User: How does a small binder cover a patch of greasy helical side chains while also accommodating the polar, partly acidic loop beside it? That is the problem on this target, PTS sugar transporter subunit IIA from Lactobacillales.

Target sequence: MRHILIATHSTLAEGFKRAKELLVGTDQELKAICAYIDESDYTNQIDEFFENYDSNSEYIVLTDIFGGSVNQKIVIYKEKYNFRLITGVNLPLLLAIVLSPEPISDEDLLILIKDARESLKIVELDNSNSENEEDFLE

Starting minibinder, 89 residues: MSEEEKEQERVRKIINQFQKEAFMVEPKGFLEMISDVAAENLEAIGKGKVLSGDERLDIYEKYAKKYYSEEKFKELLKVAEKMRKKVNQ

Backbone model:
């Protein structure tokens, strides 16, 4: 079984959850933690995510900013729980994780991250192939 | 749950399995096409249409032809045919 937590500053995590639901459906449950949206302590939601921790399950945690307070708070949980912690999440990475067979090996996870980083790029027009103009995003 | 809702849930599970297998055929192609698929699904919902399993798979095949390589598109068609058999059981 795969358990996925997305934790971000503000409502970014909820945005990722809704985009994933729109694009690929709801069969993979995602926990979204939107830190700093009010005075409440979001760490209770991290505790809830790990409440029924099962060492035979795959746990993956995604954060927005490397070294940011949300990321640092979750690092503390590695003392008690075994999970993969990935920061700097983008939508291609989230979708690839959701769609990958269980479990994701360390080698495959590095490939997914590499591919996700390559999707962050300057978009260039391809002037040498004008007959494929309908392939450009609108 | 009504009979219609049970059938929709059954089809949804089959489409989710198709998504996973189609992604593994060509991950980049799948991610490039999925926004077009989602947009067409939403257009149908806006018109009050409930897409059958076959119609949902037709939409994937249409956009996969654009984004998958020729070799991988043939593999995707085999995955789609497997799922059509399940949908129509």
């Amino acid at each position: 079984m795969r358990h996925i937590l997305i934790a971000t500053h503000s409502t970014l995590a909820e945005g990722f959850k809704r985009a994933k639901e729109l694009l690929v459906g709801t069969d993979q449950e995602l926990k979204a933690i939107c830190a700093y949206i009010d005075e409440s302590d979001y760490t209770n939601q991290i505790d809830e995510f790990f409440e029924n921790y099962d060492s035979n399950s795959e746990y993956i945690v995604l954060t927005d900013i490397f070294g940011g307070s949300v990321n640092q708070k979750i690092v503390i949980y590695k003392e008690k729980y075994n999970f993969r912690l990935i920061t700097g999440v983008n939508l291609p990475l989230l979708l690839a994780i959701v769609l990958s067979p269980e479990p994701i090996s360390d080698e495959d996870l590095l490939i997914l991250i590499k591919d996700a980083r390559e999707s962050l790029k300057i978009v260039e027009l391809d002037n040498s192939n004008s007959e494929n103009e309908e392939d450009f995003l609108e | 749950m009504s009979e219609e809702e049970k059938e929709q849930e059954r089809v949804r599970k089959i489409i989710n399995q198709f998504q996973k297998e189609a992604f593994m055929v060509e991950p980049k192609g799948f991610l490039e096409m999925i926004s077009d698929v989602a947009a067409e699904n939403l257009e149908a919902i806006g018109k009050g249409k409930v897409l059958s399993g076959d119609e949902r798979l037709d939409i994937y095949e249409k956009y996969a032809k654009k984004y998958y390589s020729e070799e991988k598109f043939k593999e995707l068609l085999k995955v789609a045919e497997k799922m059509r058999k399940k949908v129509n059981q």

Advisor: The starting design uses two helices. On the binder's helix 1, R12 forms a salt bridge with target D27, and N16 rests against the same aspartate. Binder Q19 meets target V24, while K20, F23 and M24 together cover target A96, L99 and P101. From helix 2, F30 touches target L99, L31 meets target P92 and L95, and I34, A38 and L42 lie along target L22 and L23.

All structures and outcomes here are computed predictions, not measurements. Each step mutates the binder and is compared with the incumbent, the best design so far.

User: State whether Q19K is predicted to be favourable or unfavourable for binding.

Advisor: Unfavourable. The helix 1 glutamine lies against target V24, and with lysine the binder has no reliable placement. A charge may be harder to accommodate beside valine than a neutral amide is. The starting design stays.

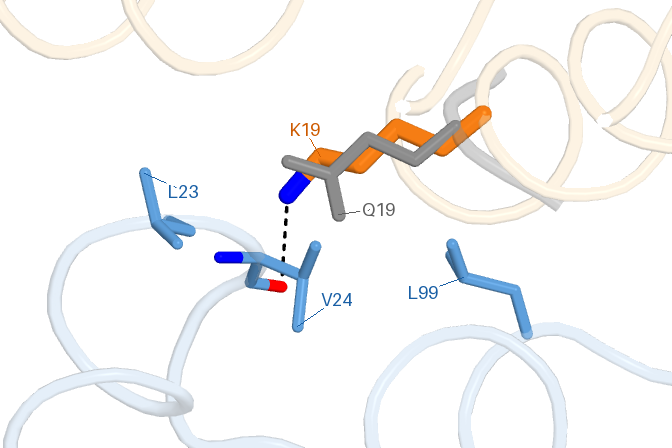
Q19K near target L23, V24 and L99, with the old side chain gray, the new one orange and target residues blue. Only one of the repeated predictions is pictured each time, with dashes for its possible hydrogen bonds; some don't hold up in repeat predictions, and the text doesn't count them.

User: Tell me what G29A/D36E does to predicted affinity for the target.

Advisor: Lowers it sharply. Neither helix 2 position has a steady target contact beforehand, yet the variant's docking becomes uncertain. The contacts do not explain this, and the pair is dropped.

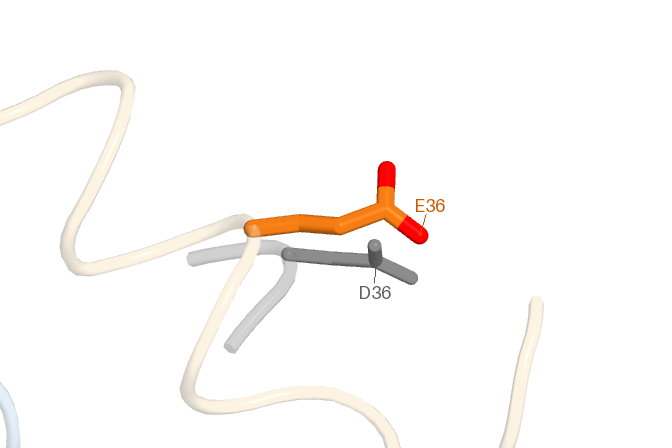
D36E, with no target residue near enough to draw.

User: Will the target be bound less tightly after F23I?

Advisor: Yes, far less tightly, by prediction. Binder F23 reaches from helix 1 across target A96 and L99, and the isoleucine variant finds no convincing pose. Isoleucine is also hydrophobic, but shorter and branched near the backbone, so the ring's reach and flat face probably matter. The binder keeps F23.

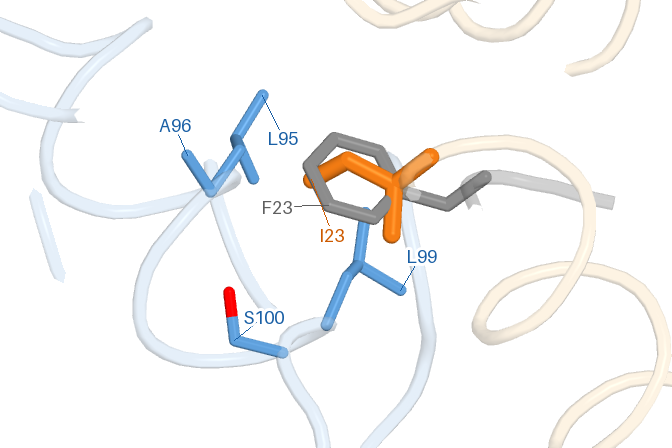
F23I laid onto the earlier design's pose, with target L95, A96, L99 and S100.

User: Does the N16F variant still hold onto the target as well as before?

Advisor: Yes, and it is predicted to hold far better. On helix 1, asparagine contacts just target D27. Phenylalanine keeps that contact and extends to target V98, while binder R12 now packs against D27 as well as pairing with its charge. The ring appears to span the gap between the target's loop and its hydrophobic helix. This variant becomes the incumbent.

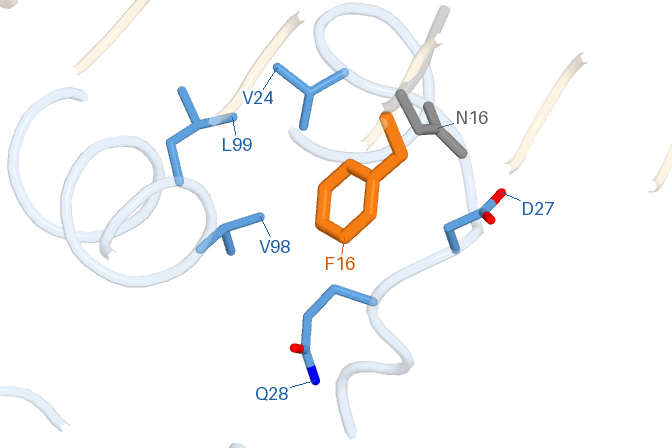
N16F among target V24, D27, Q28, V98 and L99.

User: Is R12K/F16N better, worse, or the same as the incumbent for binding?

Advisor: Much worse, as modelled. Lysine makes a hydrogen bond to target T26 in place of arginine's salt bridge and packing with D27. The restored asparagine touches and hydrogen-bonds to target D27 but loses V98. Undoing N16F likely accounts for part of the loss, though the lysine's share is not isolated. Binder R12 and F16 stay.

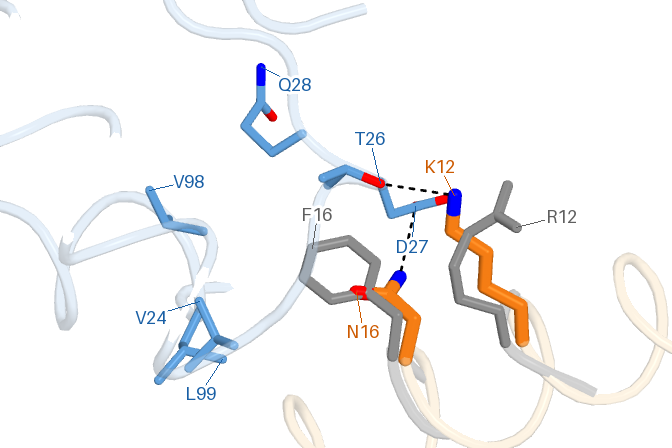
R12K and F16N with target V24, T26, D27, Q28, V98 and L99.

User: Would you keep the Y68F variant or drop it?

Advisor: Drop it; predicted binding suffers. The mutation removes a hydroxyl from a binder loop, where neither ring makes a steady target contact. The interface offers no explanation.

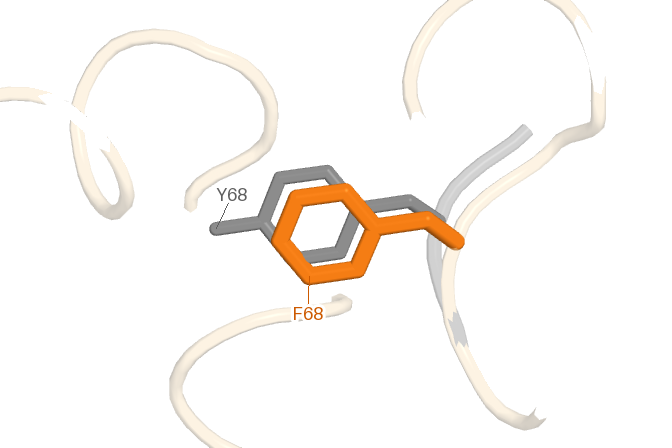
Y68F, with no target residue within drawing distance.

User: Is R12N/Y60E favourable or unfavourable for binding?

Advisor: Strongly unfavourable in the prediction. Binder R12 pairs with target D27, and Y60 on helix 3 only grazes target L23. The variant cannot be placed with confidence and is discarded. Asparagine lacks arginine's charge and reach, while glutamate could disturb the binder's own packing, so either might be responsible.

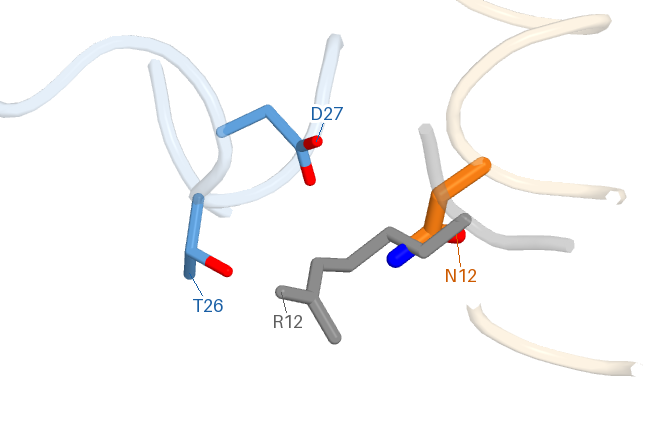
R12N laid onto the earlier design's pose, beside target T26 and D27.

User: What does F23Q/Y60N do to affinity?

Advisor: It greatly lowers the computed affinity. Two binder rings become polar amides: F23, which covers target A96 and L99, and Y60, which brushes target L23. No dependable pose remains, and the incumbent stands. This fits a need for the ring at binder position 23, although Y60N may contribute too.

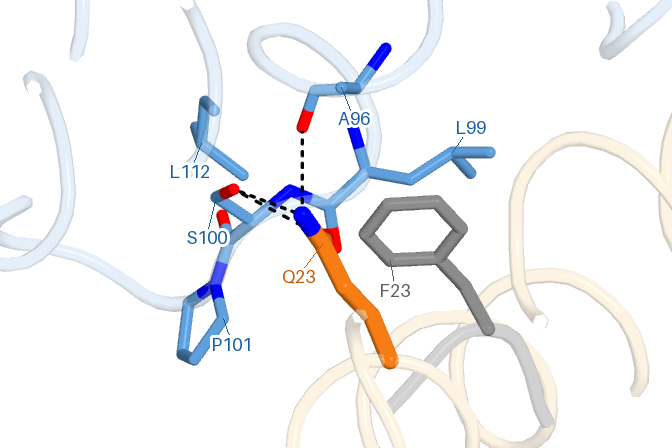
F23Q with target A96, L99, S100, P101 and L112.

User: Will the target be bound less tightly after R12K/I34W?

Advisor: Yes, much weaker binding is expected. In the incumbent, R12 engages target D27, and I34 on helix 2 sits against target L23. The variant's placement is too uncertain to assign contacts. Tryptophan may crowd the leucine, or lysine may fail to replace arginine's broad charged group. Neither is carried forward.

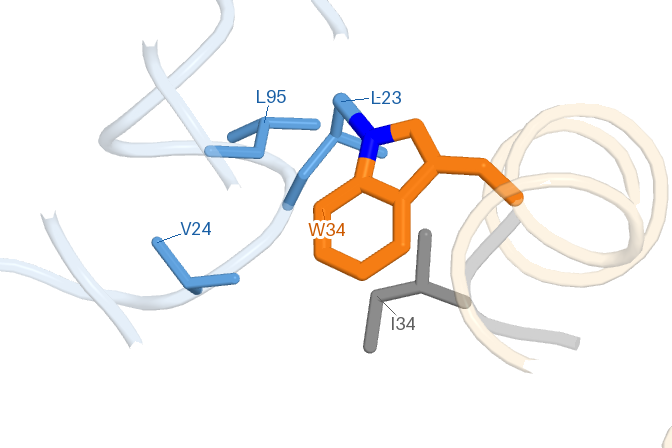
I34W near target L23, V24 and L95.

User: Does K13V/L31E hold onto the target as well as before?

Advisor: No, it is predicted to hold far less well. Binder K13 on helix 1 only skims target D27, whereas L31 on helix 2 rests on target L95. The variant has no trustworthy pose and is set aside. Pressing a carboxylate against leucine is a plausible cost, but the valine's effect cannot be separated from it.

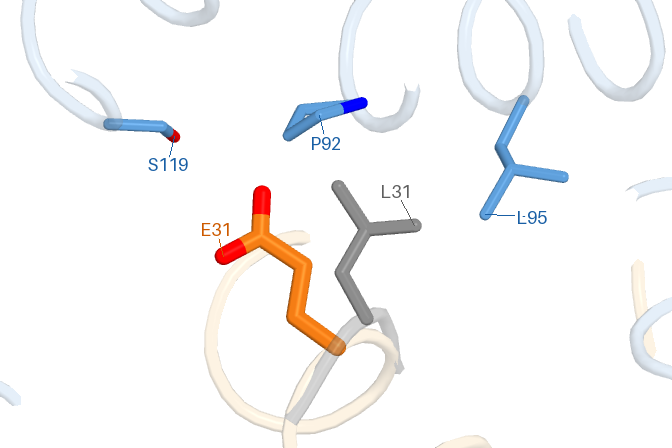
L31E with target P92, L95 and S119.

User: Is E26G/A38S better, worse, or the same for binding?

Advisor: Worse, by prediction. Binder position 26 lies in a loop, with no steady target contact either way. On helix 2, A38 packs against target L23; serine instead hydrogen-bonds to the backbone of target L22, and binder F30 gains contact with target V24. The new bond may not repay the cost of taking a hydroxyl out of water, or glycine may loosen the loop. The incumbent stays.

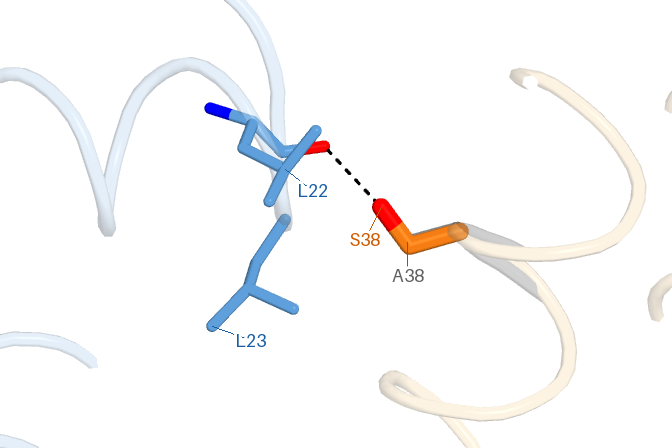
A38S beside target L22 and L23.

User: Would you keep D36E on its own, or drop it?

Advisor: Drop it; modelled binding weakens. Neither acid at this helix 2 position touches the target steadily, but binder R12 loses both its packing and its salt bridge with target D27. That indirect loss may be the cost, though how one extra methylene causes it is unclear.

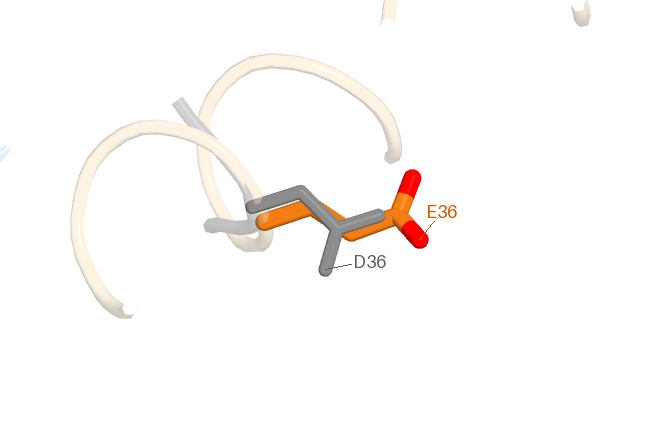
D36E on the binder, with no target residue close enough to show.

User: State whether Q19R/K20R is favourable or unfavourable for binding.

Advisor: Unfavourable, as computed. Both helix 1 positions keep their packing, on target V24 and L99 respectively. Binder R19 adds a hydrogen bond to the target's V24 backbone and a salt bridge with D27. Binder R20 bonds to the target's V98 backbone and pairs with E102. However, it also approaches the positive target R2, and binder F16 loses target V98. Repulsion and lost ring packing may outweigh the polar gains, so both mutations are dropped.

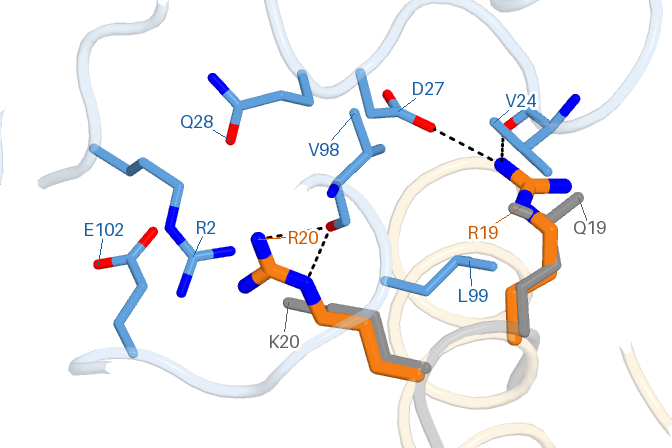
Q19R and K20R with target R2, V24, D27, Q28, V98, L99 and E102.

User: Tell me what Q19K does to affinity now that the binder carries F16.

Advisor: It lowers predicted affinity substantially. Lysine hydrogen-bonds to the backbone of target V24 but gives up glutamine's packing on that residue. Along with the earlier lysine and arginine variants, this suggests that a neutral side chain suits the spot better than a long positive one. Binder Q19 stays.

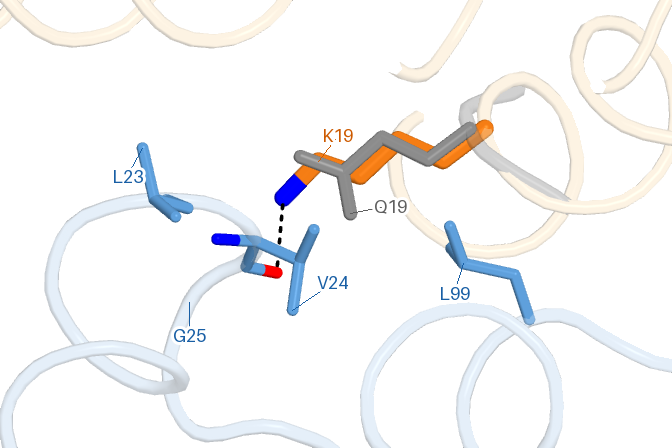
Q19K with target L23, V24, G25 and L99.

User: Will the target be bound less tightly after Q19F/L31W?

Advisor: Yes, far less tightly in the model. Large rings replace binder Q19, on target V24, and L31, on target L95, and no reliable pose emerges. One or both may be too bulky for surfaces that already meet. The pair is rejected.

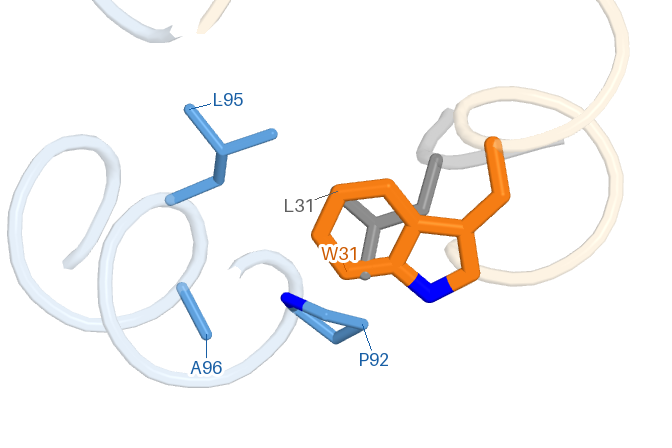
L31W near target P92, L95 and A96.

User: Does L42Y/L76F still hold onto the target as well as before?

Advisor: Yes, and even better, according to the prediction. Binder L42 on helix 2 touches target L22 in the starting design, but has no steady contact in the incumbent, and neither does the tyrosine. Position 76 on helix 4 also lacks one before and after. The rings might improve the binder's own packing, but the contacts do not explain the gain, and neither mutation can take the credit alone. This variant becomes the incumbent.

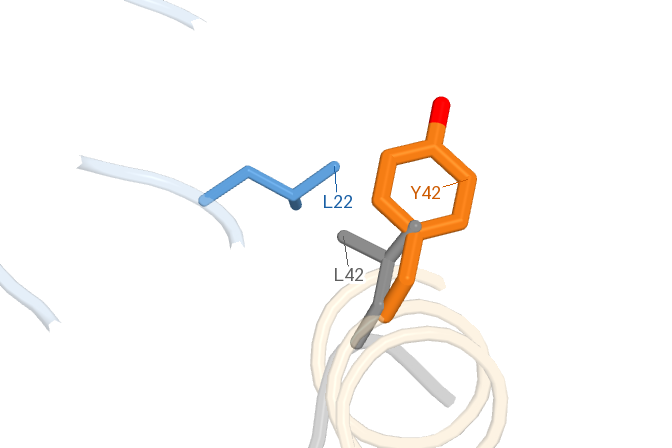
L42Y near target L22.

User: Which design comes out best, and what does this target want from a binder?

Advisor: The best carries N16F/L42Y/L76F. It is predicted to bind far better than the start, with a confidently modelled interface.

Final sequence: MSEEEKEQERVRKIIFQFQKEAFMVEPKGFLEMISDVAAENYEAIGKGKVLSGDERLDIYEKYAKKYYSEEKFKEFLKVAEKMRKKVNQ

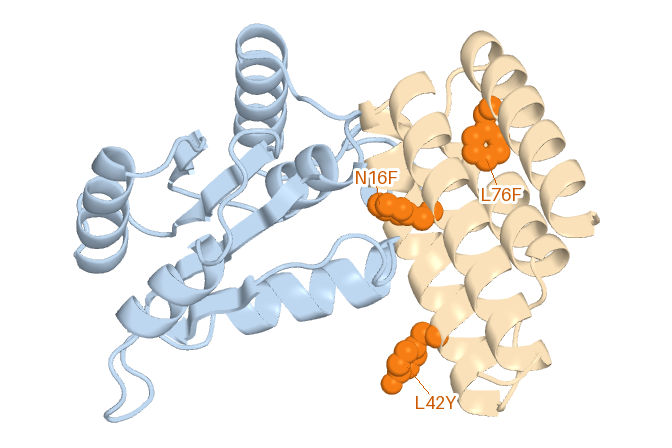
The whole final complex, with the target pale blue, the binder pale orange and side chains that differ from the start as orange spheres.

The predictions favour a mostly hydrophobic interface with a salt bridge at its edge. On binder helix 1, that means arginine at 12 for target D27, phenylalanine at 16 spanning target D27 and V98, neutral glutamine at 19 against target V24, and phenylalanine at 23 over target A96 and L99. Binder K20 and M24 extend this face across target L99 and P101.

On helix 2, binder F30 lies against target L99, and the favoured designs keep aliphatic side chains nearby: L31 on target P92 and L95, I34 on target L23 and V24, and small A38 on target L23. The evidence for those three comes only from paired mutations. Outside the steady contacts, binder Y42 and F76 are favoured together.

The predictions argue against positive charge at binder position 19 and against giving up either ring at 16 or 23. More tentatively, they disfavour replacing R12 or adding charge, polarity or large rings at the aliphatic contacts of helix 2. Extra hydrogen bonds and salt bridges bring no net predicted gain in the variants that lose packing, and even conservative mutations off the interface, such as D36E and Y68F, can carry a cost.